# Reviewing a nanobody against GrlR

The starting design is a 119-residue nanobody modelled against a mostly β-strand surface of GrlR, a bacterial negative regulator of type III secretion. All structures and outcomes here reflect how a prediction model sees the interface, and none comes from an experiment.

Target sequence: MNGIYHVDFASPLGSGSGTVYLENGIMRGGDAVIAYHGTYALTGDTVRAEVSLIKHGAGFSVLGDATNFSLLGKVSGNKVKGTGTVPGIPLQAQISLRKVGEL

Starting nanobody: QVKLQESGGGLVQPGGSLRLSCASSVPISSILEIGWYRQAPGKQRELVAGIDRYGVINYADSVKGRFTISRDDAKNTVFLQMNSLTTEDTAVYYCNAEAIVLKKIYDYWGQGTQVTVSS

Predicted structure:
Amino acid sequence: MNGIYHVDFASPLGSGSGTVYLENGIMRGGDAVIAYHGTYALTGDTVRAEVSLIKHGAGFSVLGDATNFSLLGKVSGNKVKGTGTVPGIPLQAQISLRKVGEL
Amino acid sequence: QVKLQESGGGLVQPGGSLRLSCASSVPISSILEIGWYRQAPGKQRELVAGIDRYGVINYADSVKGRFTISRDDAKNTVFLQMNSLTTEDTAVYYCNAEAIVLKKIYDYWGQGTQVTVSS
């Protein structure tokens, strides 16, 4: 799974895109508003990630005031598609990663 | 709603070539990624090739160097040139478009076109 990914995401609050770096179970990345860092684990074709969210820019976050995000996704080739949830908030985001480069 | 129409499938001998087409009912420039998946009998559907709205192309390892994806935005059409075909390429090939509609990410699928590589 190691690589550089373009991420698209959507929730009832809006949509956006960013960049994600996956390397040896560590996830890092960001967009114009939010920085991401966390961990991921792959079991078969299922990926689970736990991500911390740090607001660094002005603007709207599609995850509201969330500081944590959990991803459950499926890997197929160079793509990951899944659903993200925020603890304590009845908000779901759809997530699509596409590999755009190697580390 | 995105409607996708595939064409160009058929029967071909090993080592032969085919060109698949996928026409979209909406501008391809408005789609996150469009491309091709395939499913052989008894196997899971797998990505073959995709091209995103920024022009970034992804290929499955099994087709790299043999298949070429391209797009014609003026015709709202994506093409898959398949060269050096083997029996392992026999499958139904589906066009897929991933798009944001009403704040959700959806996958849209064509009906599929059969590709059979047989001597």

Numbering is sequential along each chain, with no antibody scheme, and residues belong to the nanobody unless assigned to the target.

Glu33 in CDR1, with Glu98 and Asp107 in CDR3, meets a basic patch formed by target Lys79, Lys81 and Arg98. Elsewhere in CDR3, Ile105 lies along the target's strands and Lys103 reaches a target loop. CDR2 touches target His6, Asp8, Asn78 and Val100. Each mutant is compared with the parent sequence, meaning the best design up to that point.

## Mutant 1: Val103 and Tyr105

CDR3 takes valine in place of Lys103 and tyrosine in place of Ile105. The lysine hydrogen-bonds to the backbone of target Pro12. The isoleucine rests against target Phe9, Ala10 and Gln94, and its backbone hydrogen-bonds to that glutamine.

The result is a large predicted loss, with no reliable placement of the nanobody. Tyrosine may be too bulky for position 105, although neither substitution is tested alone.

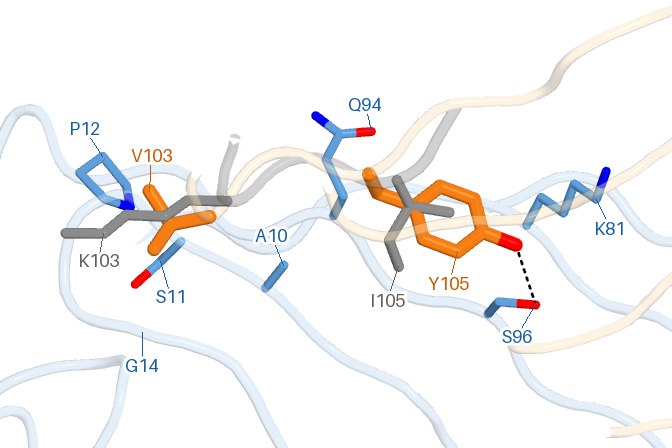
Val103 and Tyr105 near target Ala10, Pro12 and Gln94, with old side chains gray, new ones orange and target residues blue. The close-ups each come from a single predicted structure, whose polar contacts are dashed; the description keeps to bonds found in a majority of the models.

## Mutant 2: Gln33 and His98

Here glutamine stands in place of Glu33 and histidine in place of Glu98. Both glutamates form salt bridges with target Lys79, and Glu98 also engages target Lys81, Arg98 and Ser96.

Predicted affinity is far lower, and the binding mode becomes uncertain. Removing negative charge opposite a basic patch is the likely cause.

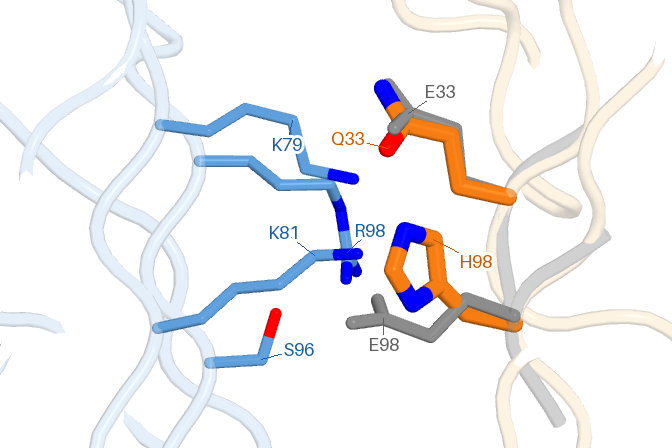
Gln33 and His98, overlaid on the parent's pose, beside target Lys79, Lys81 and Arg98.

## Mutant 3: Phe31 and Phe101

Phenylalanine goes in place of both Ile31 in CDR1 and Val101 in CDR3, neither of which consistently touches the target.

The mutant ranks about level with the parent sequence and is not kept. Neither ring finds a steady partner. Ile100 gains contact with target Ser15, while Arg53 loses its salt bridge to target Asp8 and Tyr54 leaves target His6. These shifts may offset one another or simply matter little.

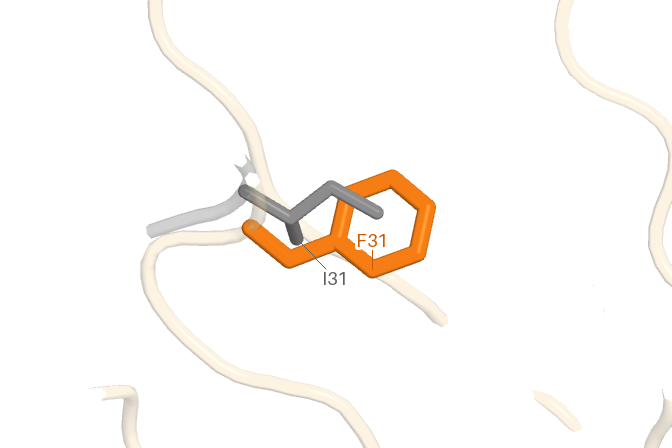
Phenylalanine in place of Ile31, with no target residue near enough to draw.

## Mutant 4: Tyr33, Phe103 and Leu105

This mutant has tyrosine in place of Glu33, phenylalanine in place of Lys103 and leucine in place of Ile105. The old residues meet, respectively, target Lys79 and Arg98, target Pro12, and the surface around target Phe9.

It is far inferior by the score and yields no trustworthy complex. The loss of an acid could account for this, as could a poorer fit along CDR3.

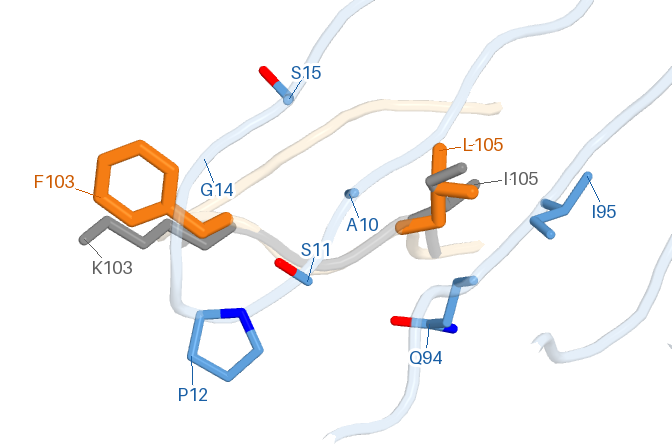
Phe103 and Leu105 near target Ala10, Pro12, Gln94 and Ile95.

## Mutant 5: Met56 and Phe100

CDR2 receives methionine in place of Val56, which leans on target Val100. CDR3 receives phenylalanine in place of Ile100, which only grazes target Ser15.

The pair is predicted to diminish binding sharply, leaving the new contacts unresolved. Both side chains grow while staying hydrophobic, so crowding is a plausible explanation.

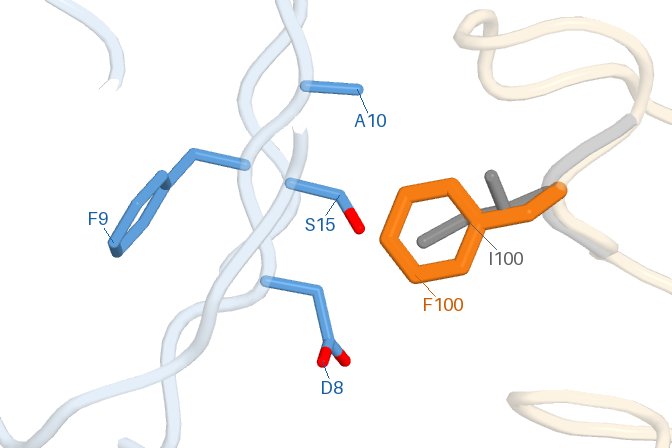
Phenylalanine in place of Ile100, near target Asp8, Phe9, Ala10 and Ser15.

## Mutant 6: Ile32 and Glu104

The substitutions are isoleucine in place of Leu32, a CDR1 residue against target Asp8, and glutamate in place of Lys104, a CDR3 residue skimming target Ala10 and Gln94.

This is a predicted gain, and both enter the parent sequence. Ile32 touches target Arg98 as well as Asp8, while Glu104 stays peripheral. In CDR2, Asp52 gains a hydrogen bond to target His6, and Tyr54 to target Ser17. The β-branched isoleucine may seat the loops better, and a more negative nanobody may suit this basic surface.

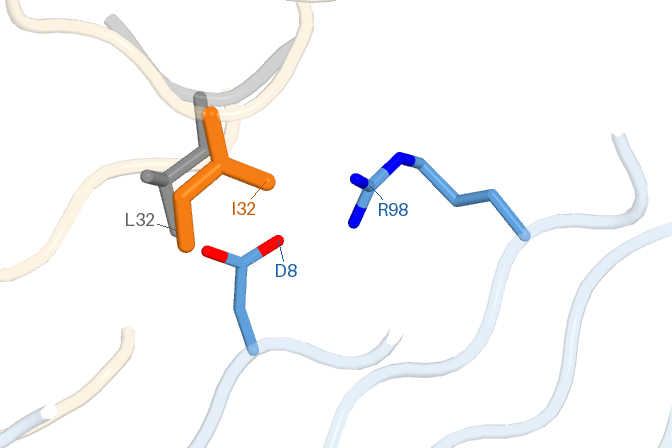
Isoleucine in place of Leu32, beside target Asp8 and Arg98.

## Mutant 7: Phe54 and Ser100

Phenylalanine in place of Tyr54 accompanies serine in place of Ile100. The tyrosine touches target His6 and hydrogen-bonds to target Ser17, and the isoleucine now rests on target Ser15.

The mutant ranks far lower and cannot be placed with confidence. Since Tyr54 leaves the target in mutant 3 at no net cost, the lost hydrophobic bulk at position 100 may matter more.

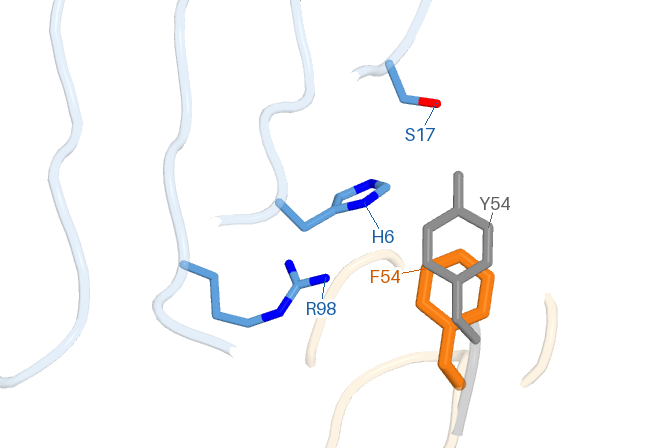
Phenylalanine in place of Tyr54, near target His6, Ser17 and Arg98.

## Mutant 8: Ile54 and Gly98

Isoleucine in place of Tyr54 removes the ring that meets target His6 and Ser17. Glycine in place of Glu98 removes the partner of target Lys79, Lys81 and Ser96.

A large predicted loss follows, without a dependable structure. Glycine gives up the charge and may also loosen CDR3.

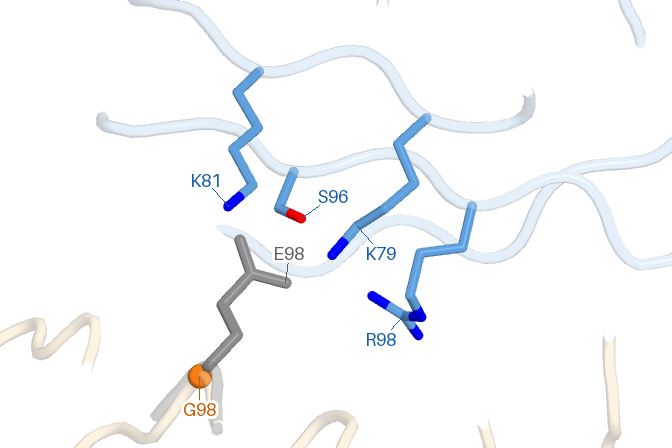
Gly98, overlaid on the parent's pose, near target Lys79, Lys81, Ser96 and Arg98.

## Mutant 9: Trp98 and Asn103

CDR3 carries tryptophan in place of Glu98, at the target's basic patch, and asparagine in place of Lys103, at target Pro12.

Predicted affinity is much lower, and no clear docking emerges. A bulky neutral ring is probably a poor replacement for a carboxylate among lysines, though the asparagine may contribute.

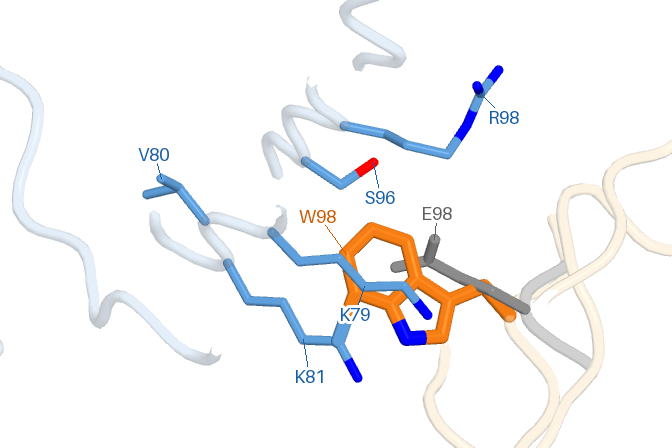
Tryptophan in place of Glu98, beside target Lys79, Lys81, Ser96 and Arg98.

## Mutant 10: His53, Arg100 and Pro104

Histidine goes in place of Arg53, the CDR2 salt-bridge partner of target Asp8. With it come arginine in place of Ile100, which contacts target Ser15, and proline in place of Glu104, which brushes target Ala10 and Gln94.

By the score, the combination is greatly inferior, and its orientation on GrlR is unsettled. A lost ion pair, a new charge at a packing position and a constrained backbone are all possible causes.

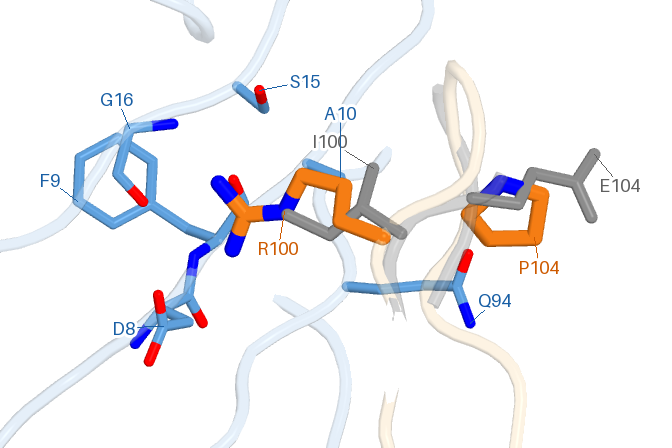
Arg100 and Pro104, overlaid on the parent's pose, near target Ala10, Ser15 and Gln94.

## Mutant 11: Tyr52 and Ile56

CDR2 takes tyrosine in place of Asp52, which hydrogen-bonds to target His6, and isoleucine in place of Val56, which touches target Val100.

The mutant ranks lower and is set aside. Tyr52 lies against target His6 and Arg98 and hydrogen-bonds to target Asp8, while Ile56 still meets target Val100. These contacts do not explain the decline, though giving up an acid near target Arg98 might.

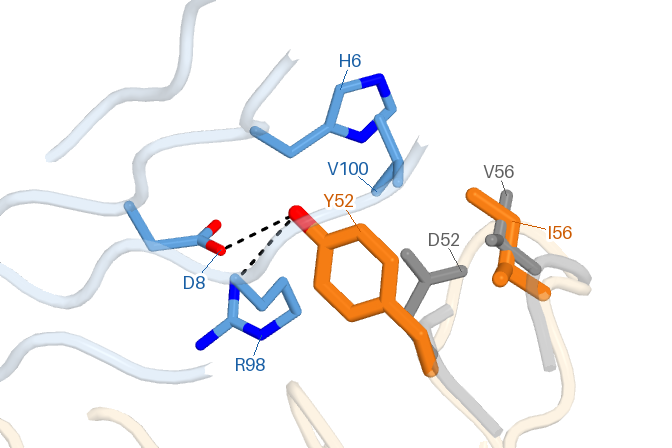
Tyr52 and Ile56 with target His6, Asp8, Arg98 and Val100.

## Mutant 12: Asn103 and Trp107

Asparagine in place of Lys103, next to target Pro12, is paired with tryptophan in place of Asp107, which forms a salt bridge with target Lys81.

Together they are predicted to diminish binding greatly, and the modelled interface is unreliable. Removal of an acid facing the basic patch is again a suspect, but its effect is not isolated.

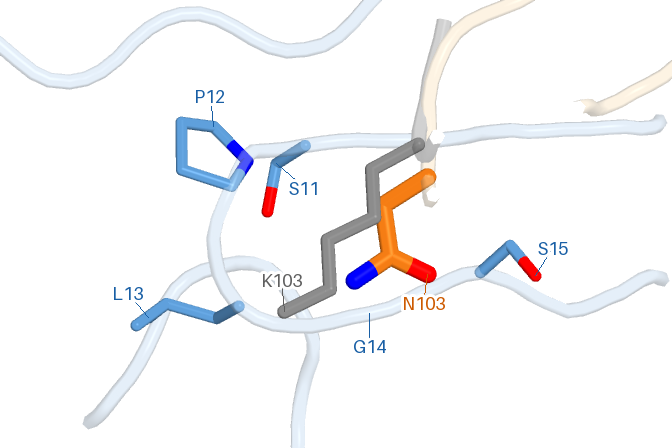
Asparagine in place of Lys103, near target Ser11, Pro12 and Gly14.

## Mutant 13: Phe32 and Ser53

This mutant puts phenylalanine in place of Ile32 and serine in place of Arg53. Both old residues contact target Asp8, and Ile32 also touches target Arg98.

The predicted loss is large, with no convincing bound arrangement. Mutant 3 tolerates losing the Arg53 salt bridge, which hints that crowding by Phe32 plays a part.

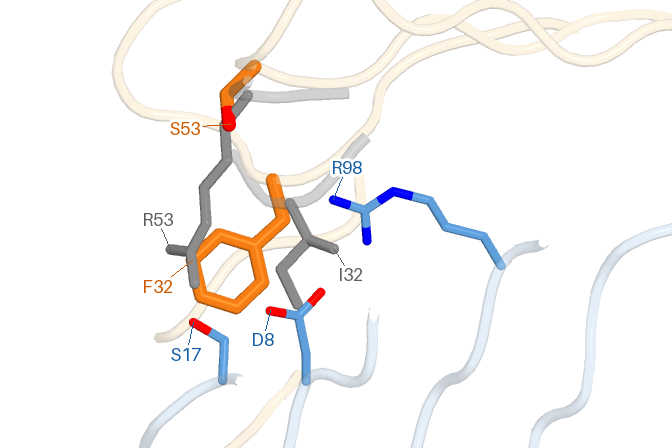
Phe32 and Ser53 near target Asp8, Ser17 and Arg98.

## Mutant 14: Leu31, Glu52 and Arg58

Leucine goes in place of Ile31, which has no steady contact. CDR2 gets glutamate in place of Asp52, the partner of target His6, and arginine in place of Asn58, now only grazing target Asn78 and Lys99.

Predicted affinity is higher, and all three are carried forward. Glu52 keeps the hydrogen bond to target His6, lies against it and adds a salt bridge to target Arg98. Arg58 touches that same arginine but sits near the like charge of target Lys79. Leu31 stays out of contact, and Tyr54 lets go of target His6 and Ser17. Glutamate's longer reach plausibly outweighs these costs, though the credit cannot be assigned.

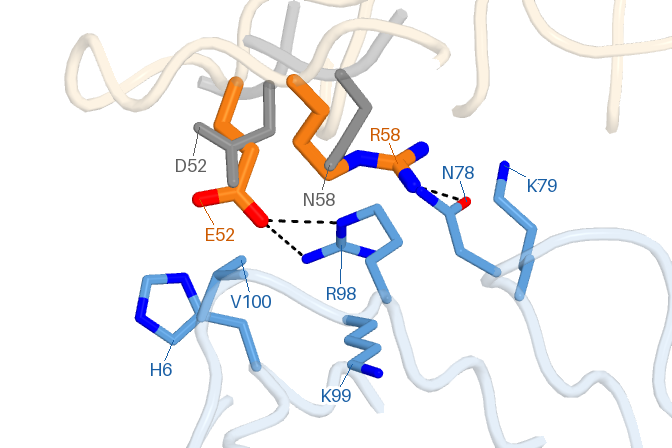
Glu52 and Arg58 with target His6, Asn78, Lys79 and Arg98.

## Mutant 15: Lys57 and Arg103

Lysine in place of Ile57 alters a CDR2 position with no lasting contact. Arginine in place of Lys103 alters the hydrogen-bond donor to the backbone of target Pro12.

The mutant is superior by the score and becomes the parent sequence. Arg103 preserves the bond and extends to target Gly14, while Lys57 remains off the interface. Glu104 settles against target Gln94, and Arg58 reaches target Val100 while nearing the charge of target Arg98. Broader packing may underlie the gain.

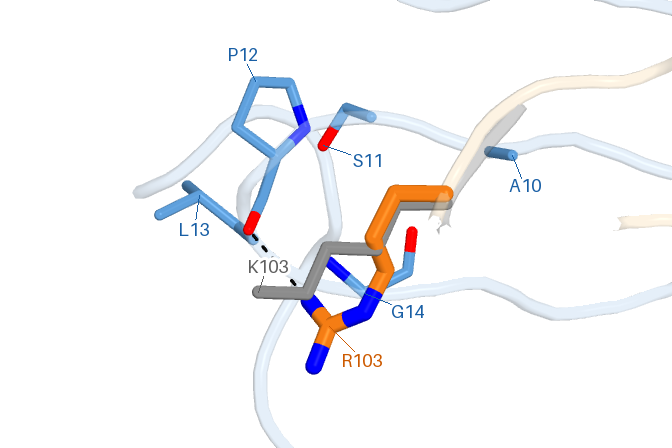
Arginine in place of Lys103, beside target Ser11, Pro12 and Gly14.

## Mutant 16: Asn98 and Glu107

CDR3 has asparagine in place of Glu98, which engages target Lys79, Lys81, Arg98 and Ser96, and glutamate in place of Asp107, which pairs with target Lys81.

It ranks far below the parent sequence, and its position on the target is indeterminate. Neutral asparagine cannot form salt bridges, and a longer acid at 107 apparently does not compensate.

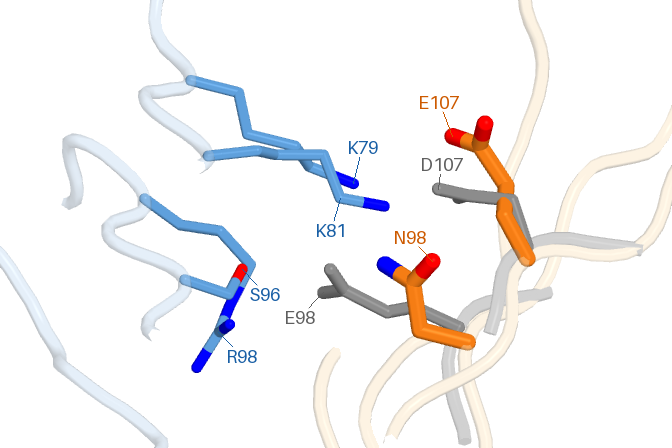
Asn98 and Glu107, overlaid on the parent's pose, near target Lys79, Lys81 and Arg98.

## Mutant 17: Pro103 and Tyr104

Proline in place of Arg103 removes a side chain that hydrogen-bonds to target Pro12 and touches target Gly14. Tyrosine in place of Glu104 changes the residue against target Gln94.

The pair is predicted to boost binding and is kept. Pro103 nestles against target Ser11 and Pro12, Tyr104 lies on target Gln94, and Leu102 picks up target Gly14. The hydrogen bond thus appears dispensable here, perhaps because proline stiffens the loop in a well-fitting shape.

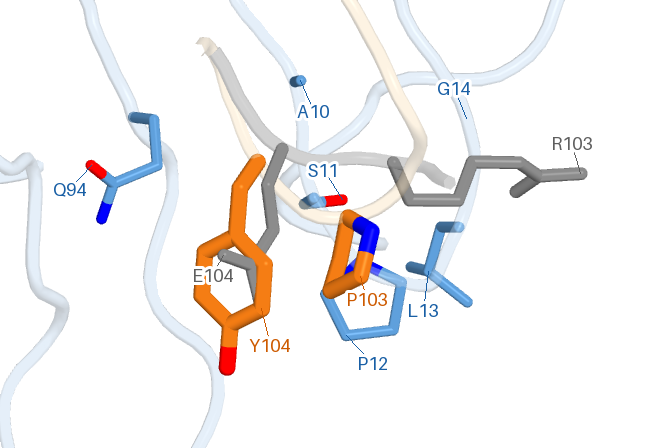
Pro103 and Tyr104 with target Ser11, Pro12, Gly14 and Gln94.

## The resulting design

Mutant 17 is the best overall, ranking far higher than the start and with a confidently predicted interface. It carries Leu31, Ile32, Glu52, Lys57, Arg58, Pro103 and Tyr104.

Final nanobody: QVKLQESGGGLVQPGGSLRLSCASSVPISSLIEIGWYRQAPGKQRELVAGIERYGVKRYADSVKGRFTISRDDAKNTVFLQMNSLTTEDTAVYYCNAEAIVLPYIYDYWGQGTQVTVSS

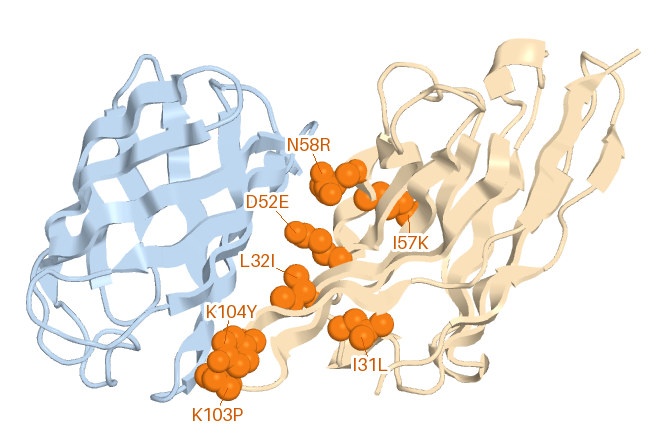
The final complex, with the target pale blue, the nanobody pale orange and side chains that differ from the start as orange spheres.

## What GrlR wants from a binder

The predictions favor acids facing target Lys79, Lys81 and Arg98: glutamate at nanobody positions 33, 52 and 98, and aspartate at 107. The case is strongest for Glu98, since every mutant replacing it shows a large predicted loss.

Around these charges, they favor branched aliphatic side chains: Ile32 at target Asp8, Val56 at target Val100, Ile100 at target Ser15 and Ile105 at target Phe9, Gln94 and Ile95. Arg53 is worth retaining opposite target Asp8. Near target Pro12, fit seems to matter more than charge, with Pro103 and Tyr104 the preferred pair.

The predictions argue against neutralizing the acids, putting aromatic rings at 32, 100 or 105, and making position 100 polar. Because every mutant combines substitutions, each preference for a single position remains an inference.